Scientist: What surface does the binder cover? The target is a DUF6998 domain-containing protein from Flavobacteriales, possibly just one domain of it, and the binder is a 66-residue minibinder.

Target: MKHLKDTLKTLLEISADLENRYKKYGRKFTLDGHLFGSIGEVYAANKFKLTLEKSSKEGYDALDKDGNQIQIKVTQKNSVGLRKKPQKLLVLKLNKQTLDFETKYFGDGAEPWDRANAVNSAGQRIITLTKLEAIKKGSP

Starting binder: QSFDELLEELAQAYKALVDNGSTKKLKKKFYKLFKKAMKKANPSQKSIVKEIKSMAEQLFYFEKLQ

The two are predicted to dock like this:
């Protein structure tokens, strides 16, 4: 965990430097959500003892020790999008000031799926972190 | 050596390229660490390693424009 946090800090510092140095070319060096998602998955696997799936197959990102399929969502915002009904759902929020991941939800996937908004034009059902926290009452 | 340690070394090798310019020696060290990290990585970890490589290669492109 310490090394992963240090790596994230290093990449953010580099990104800021390159954006300033090369801003005349109009190119972005910002870390995108894909990279944050991958870092969050590695964090989750370490913290919750998950086995990450080796293929980017639809449906789930990891297995727990009992073989339950986990969808992992990492966000810097106040909501996440679900493309498929998860068996279990893990939602992490990155705090960019502290570089900590906060667990916003970890439990059964059915209720978050049912309470998410209708499918949008991007094929996602959006659910807020506030709704996820309301669902999380004692369902580990 | 753990993947997390290899990843930090790779990030530091990338920082060295940024800070000192992309010399042949520094590029060689970076790609050596990239290959080591890719060998150790699971699929999500490979995604991180590939993104760092992509960022470094974008740097090399902008350096050529100078």
């Amino acid at each position: 965990m310490k090394h992963l946090k240090d790596t994230l800090k290093t990449l953010l510092e580099i990104s800021a430097d390159l954006e300033n140095r090369y801003k005349k070319y109009g190119r972005k060096f910002t870390l995108d959500g894909h990279l944050f998602g991958s870092i969050g998955e590695v964090y989750a696997a370490n913290k919750f003892k998950l086995t990450l799936e080796k293929s980017s197959k639809e449906g789930y990102d990891a297995l727990d020790k009992d073989g339950n399929q986990i969808q992992i969502k990492v966000t810097q915002k106040n909501s996440v999008g679900l493309r498929k009904k998860p068996q279990k759902l893990l939602v992490l929020k990155l705090n960019k000031q502290t570089l900590d991941f906060e667990t916003k939800y970890f439990g059964d996937g059915a209720e978050p799926w049912d309470r998410a908004n209708a499918v949008n034009s991007a094929g996602q059902r959006i659910i807020t972190l506030t709704k996820l926290e309301a669902i999380k009452k004692g369902s580990p | 050596q753990s993947f997390d340690e290899l990843l930090e070394e790779l990030a530091q090798a990338y920082k060295a390229l940024v800070d000192n310019g992309s010399t042949k020696k520094l590029k060689k060290k970076f790609y050596k660490l990239f290959k080591k990290a890719m060998k150790k990585a699971n699929p999500s970890q490979k995604s991180i390693v590939k993104e760092i490589k992509s960022m470094a290669e974008q740097l090399f492109y902008f350096e050529k424009l100078q």

Colleague: A largely helical face. Binder helix 1 follows the target from H3 to R21, while helix 3 reaches from target Y22 and F29 across L35 and I39 to K54. Every structure and outcome here is a computational prediction, with no assay behind it.

Scientist: What is the net effect of S44P on binding?

Colleague: A predicted gain, so it becomes the incumbent. In helix 3, S44 hydrogen-bonds to target E41, whereas proline rests against target L52. Nonpolar contact may be worth more here than that bond, though binder E8 and S47 also change their hydrogen bonding.

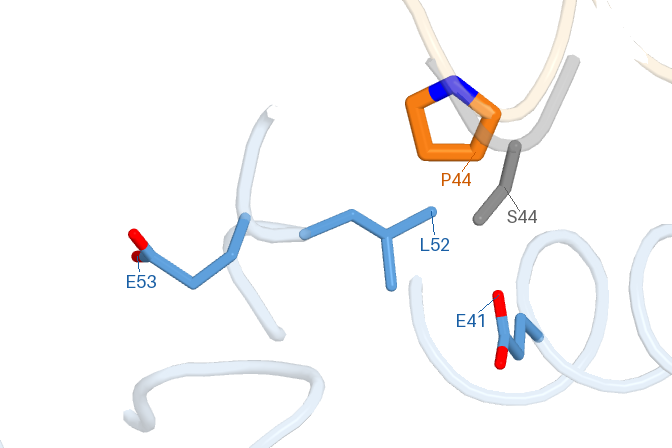
S44P is shown with target E41, L52 and E53, with the old side chain gray, the new one orange and target residues blue. Throughout, dashed lines are the polar contacts of just the one model drawn; a bond that most other predictions lack is treated as absent in the text.

Scientist: Rank E63L/Q66K against the incumbent.

Colleague: They look equivalent in the predictions, so the incumbent stays. E63 only grazes target Y22, and leucine makes fuller contact, but position 66 moves from target Y22 to Y25. The exchanges may simply balance.

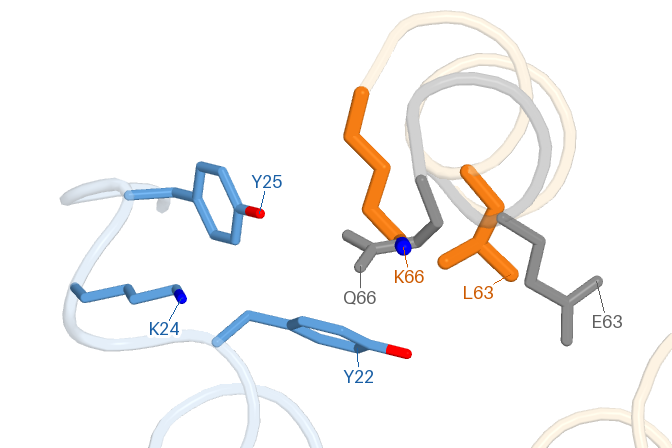
E63L/Q66K is shown with target Y22, K24 and Y25.

Scientist: Would D4V be a stronger or a weaker candidate?

Colleague: Far weaker, the prediction says, with no reliable placement on the target. In helix 1, D4 touches target H3 and L4 and hydrogen-bonds to target N46. Valine cannot make that bond, and its branching next to the backbone suits helices poorly. Either could contribute.

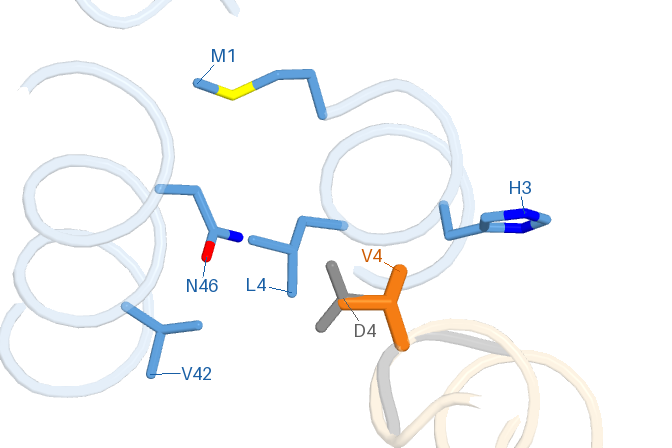
D4V is laid onto the earlier design's pose near target H3, L4 and N46.

Scientist: How does L7N/Q58M change binding?

Colleague: It sharply erodes predicted binding and leaves the arrangement uncertain. Binder L7 lies against target T7, and binder Q58 against target F29. Asparagine could spoil a nonpolar contact, but methionine's share of the loss is unknown.

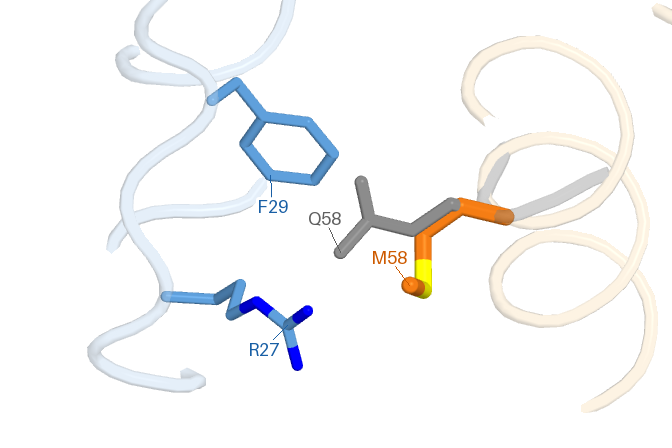
Q58M is laid onto the earlier design's pose beside target R27 and F29.

Scientist: Does D4S/L7T make a better or a worse binder?

Colleague: A much worse one, computationally, with no dependable fit. Serine may be too short to maintain D4's contacts with target H3, L4 and N46, and threonine offers target T7 less nonpolar surface than leucine does.

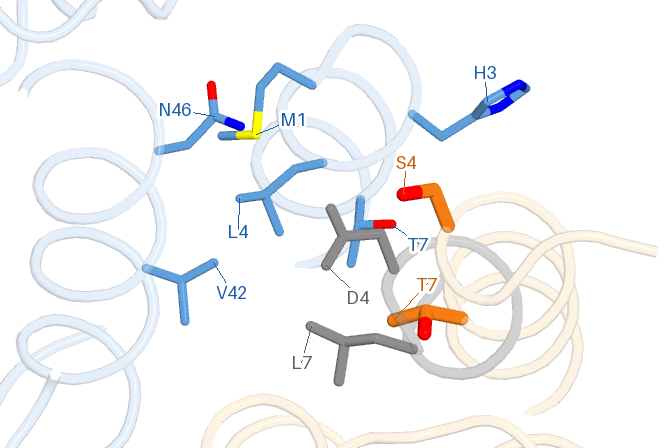
D4S/L7T is shown with target H3, L4, T7 and N46.

Scientist: What is the net effect of A11D/Q66R?

Colleague: A large predicted loss, without a settled complex. Binder A11 sits against target T10, and the terminal Q66 against target Y22. Forcing a charge into alanine's place seems the likelier problem, since position 66 accepts lysine in an earlier pair, but neither substitution is isolated.

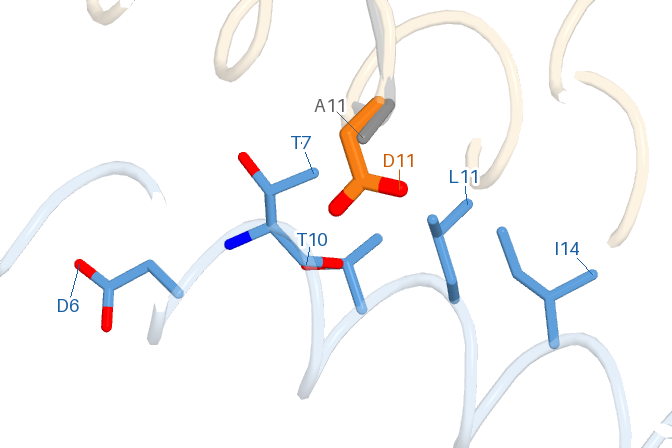
A11D is laid onto the earlier design's pose near target T7, T10, L11 and I14.

Scientist: Which binds more strongly, K15A/V18L or the incumbent?

Colleague: The incumbent, by a wide predicted margin; the candidate cannot be placed reliably. Binder K15 lies along target T10 and I14. Binder V18 touches target I14 and L18, and its backbone hydrogen-bonds to target R21. Alanine may leave a gap, while leucine may crowd its neighbours.

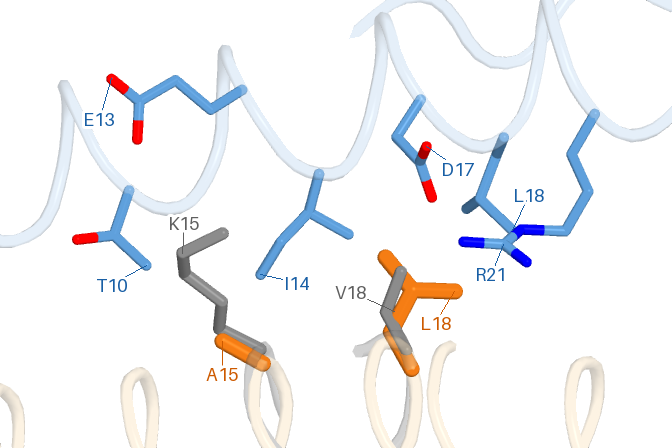
K15A/V18L is shown with target T10, I14, L18 and R21.

Scientist: Is E8D/V18N stronger or weaker?

Colleague: Much weaker, it seems, and its modelled position is doubtful. Binder E8 hydrogen-bonds to target H3 but sits near the like-charged target D6. Aspartate keeps the charge with less reach, and asparagine brings a polar group to target I14 and L18. Both are plausible costs.

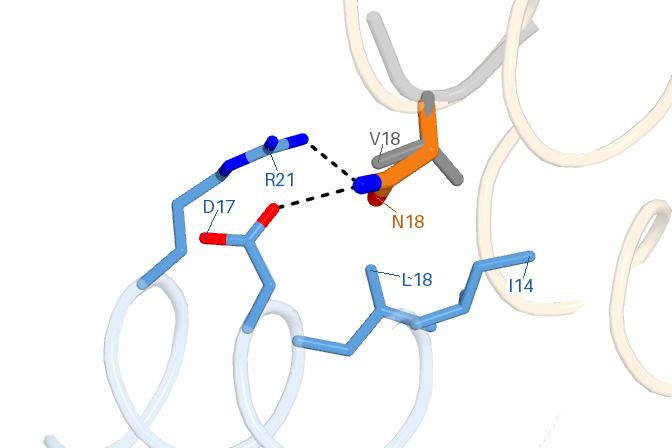
V18N is shown with target I14, D17, L18 and R21.

Scientist: What does L65T do to binding?

Colleague: It leaves predicted binding about as is, and isn't kept. Near the end of helix 3, L65 touches target Y25, while threonine finds no lasting partner. That contact appears dispensable.

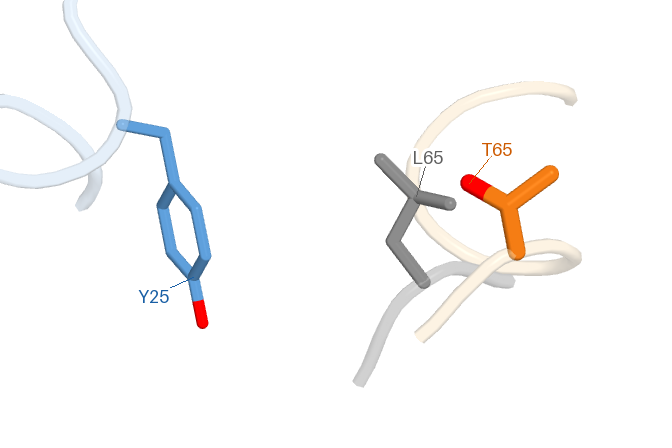
L65T is shown beside target Y25.

Scientist: Is D4T/V18E better or worse?

Colleague: Far worse by prediction, with no trustworthy complex. Threonine may disturb D4's contacts with target H3, L4 and N46. Glutamate would put a charge against target I14 and L18, close to the acidic D17, which could also be costly.

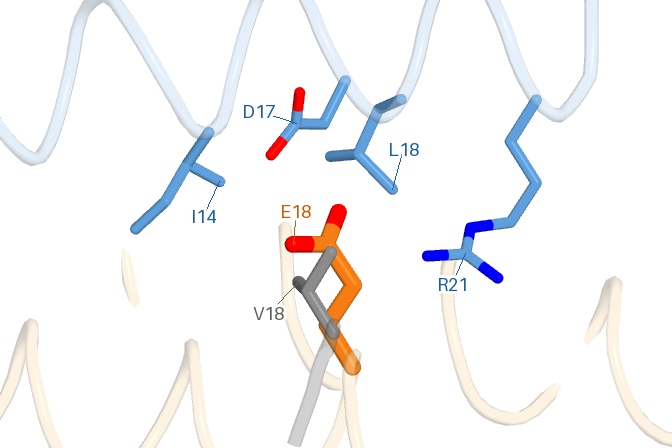
V18E is shown with target I14, D17, L18 and R21.

Scientist: What is the net effect of K15F?

Colleague: A large computed loss, with the binder's placement unresolved. Lysine's slender, flexible chain runs along target T10 and I14. A rigid ring may not fit there, and it removes a positive charge near target E13, although no salt bridge is predicted for that lysine.

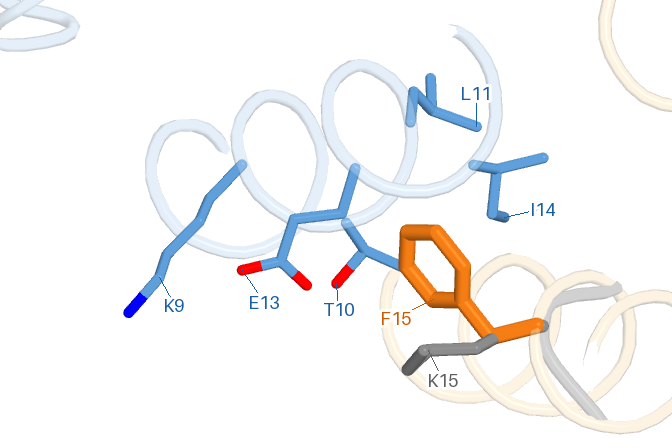
K15F is laid onto the earlier design's pose near target T10, E13 and I14.

Scientist: Rank D4L/E8L against the incumbent.

Colleague: The candidate appears stronger in the prediction and becomes the incumbent. Binder L4 keeps contact with target L4 but gives up H3 and N46. Binder L8 loses glutamate's hydrogen bond to target H3, yet lies against H3 and D6 without the like charge, and its backbone hydrogen-bonds to target T7. Binder A11 also reaches target L11, while binder Q12 loses its bond to target T10.

So the N46 bond isn't essential, at least with L8 present. Leucine may suit position 4 because it is longer and more helix-friendly than valine, serine or threonine, but the gain belongs to the pair.

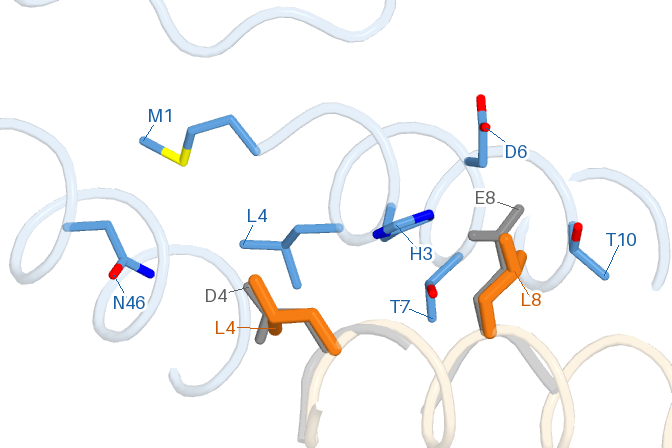
D4L/E8L is shown with target H3, L4, D6, T7 and N46.

Scientist: Would A11I be stronger or weaker?

Colleague: Far weaker, as modelled, with no convincing way to sit on the target. Alanine now nestles against target T10 and L11. Isoleucine is nonpolar too, so I infer a shortage of room, which would also fit the candidate carrying aspartate here.

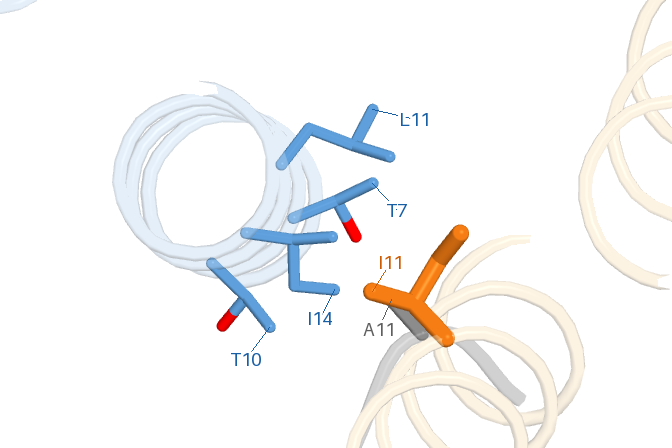
A11I is shown with target T7, T10, L11 and I14.

Scientist: How does E51I/I52T change binding?

Colleague: It severely erodes predicted binding, and no clear arrangement emerges. In helix 3, E51 touches target L35 near the like-charged D32, and I52 touches target L11. Removing the charge looks helpful on paper, but isoleucine may fit badly, or threonine may weaken the nonpolar contact with L11.

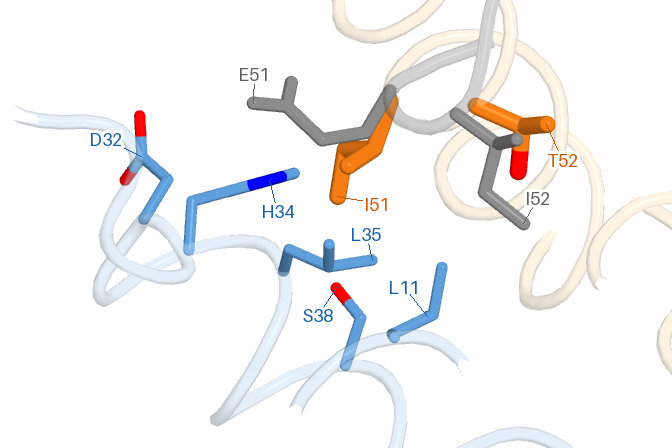
E51I/I52T is laid onto the earlier design's pose near target L11, D32 and L35.

Scientist: Is P44A better or worse?

Colleague: Neither; predicted binding stays comparable, and proline remains. Alanine touches target L52 just as proline does, suggesting that a small nonpolar side chain is enough.

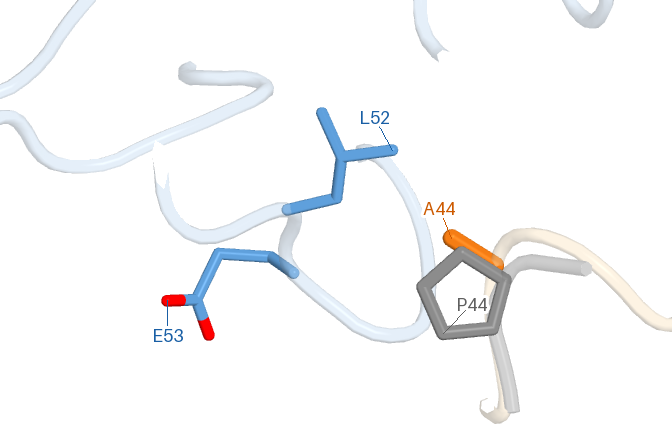
P44A is shown beside target L52 and E53.

Scientist: What is the net effect of P43G/Q58R?

Colleague: A large predicted gain, making it the incumbent. Beforehand, neither P43 nor Q58 holds a consistent target contact. Glycine just brushes target K54, while arginine lies against target K28 and F29 and hydrogen-bonds to the K28 backbone. Binder F62 shifts from target R27 to K28, and binder A11 loses target L11. Arginine's long chain and hydrogen-bond donors suit an exposed loop backbone, but glycine's flexibility could contribute too.

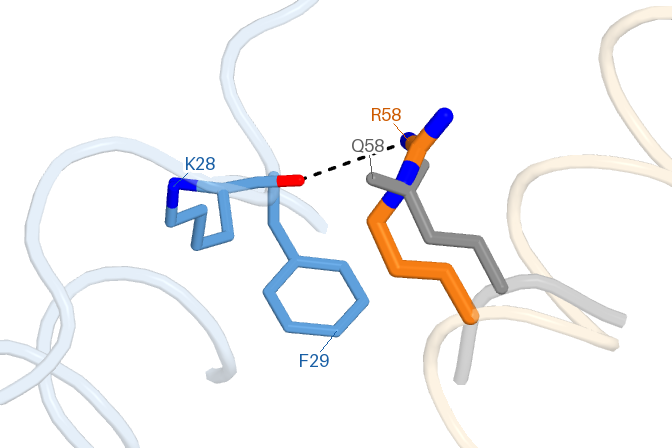
Q58R is shown with target K28 and F29.

Scientist: Which binds more strongly, K15P/L59I or the incumbent?

Colleague: The incumbent, by far, in the predictions; the candidate has no secure placement. Binder K15 contacts target T10 and I14, and binder L59 contacts target L18. Proline in mid-helix probably disrupts helix 1, and isoleucine's different branching might also fit poorly.

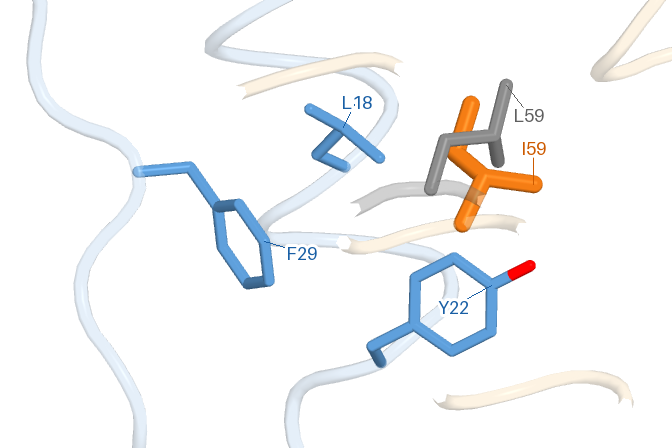
L59I is shown with target L18, Y22 and F29.

Scientist: Which design comes out best overall?

Colleague: The one carrying D4L/E8L/P43G/S44P/Q58R. Its modelled interface is confident, and it is predicted to bind far better than the start.

Final binder: QSFLELLLELAQAYKALVDNGSTKKLKKKFYKLFKKAMKKANGPQKSIVKEIKSMAERLFYFEKLQ

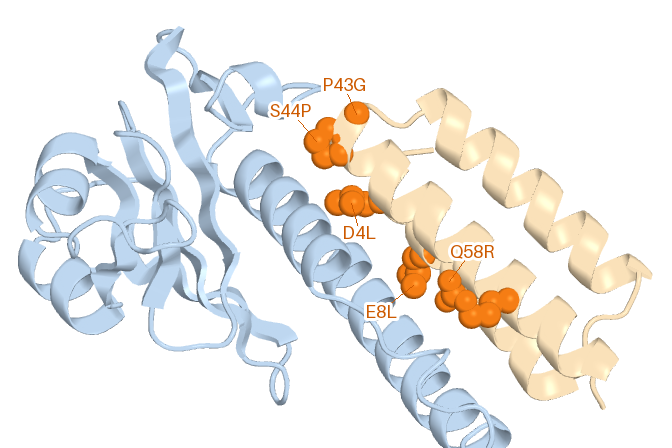
The final complex is shown with the target pale blue, the binder pale orange and side chains that differ from the start as orange spheres.

Scientist: What does this target want from a binder?

Colleague: The predictions favor a closely fitted, mostly nonpolar interface. On binder helix 1, that means leucines at 4 and 8 together, against target H3, L4 and D6, a small alanine at 11 and a slender lysine at 15. L7, Y14 and V18 complete the contact from target T7 to L18.

On helix 3, they favor proline or alanine at 44 against target L52, and arginine at 58, alongside G43, reaching the target's K28 backbone and F29. Binder I48, I52, M55, L59 and F62 supply nonpolar contacts, though none is probed alone. Positions 63, 65 and 66 look more forgiving.

The clearest things to avoid are valine at 4, isoleucine at 11 and phenylalanine at 15, so added hydrophobicity alone isn't enough. Polar replacements at 7, 18 and 52, leucine at 18, aspartate at 11 and proline at 15 also look risky, but that evidence comes only from paired substitutions.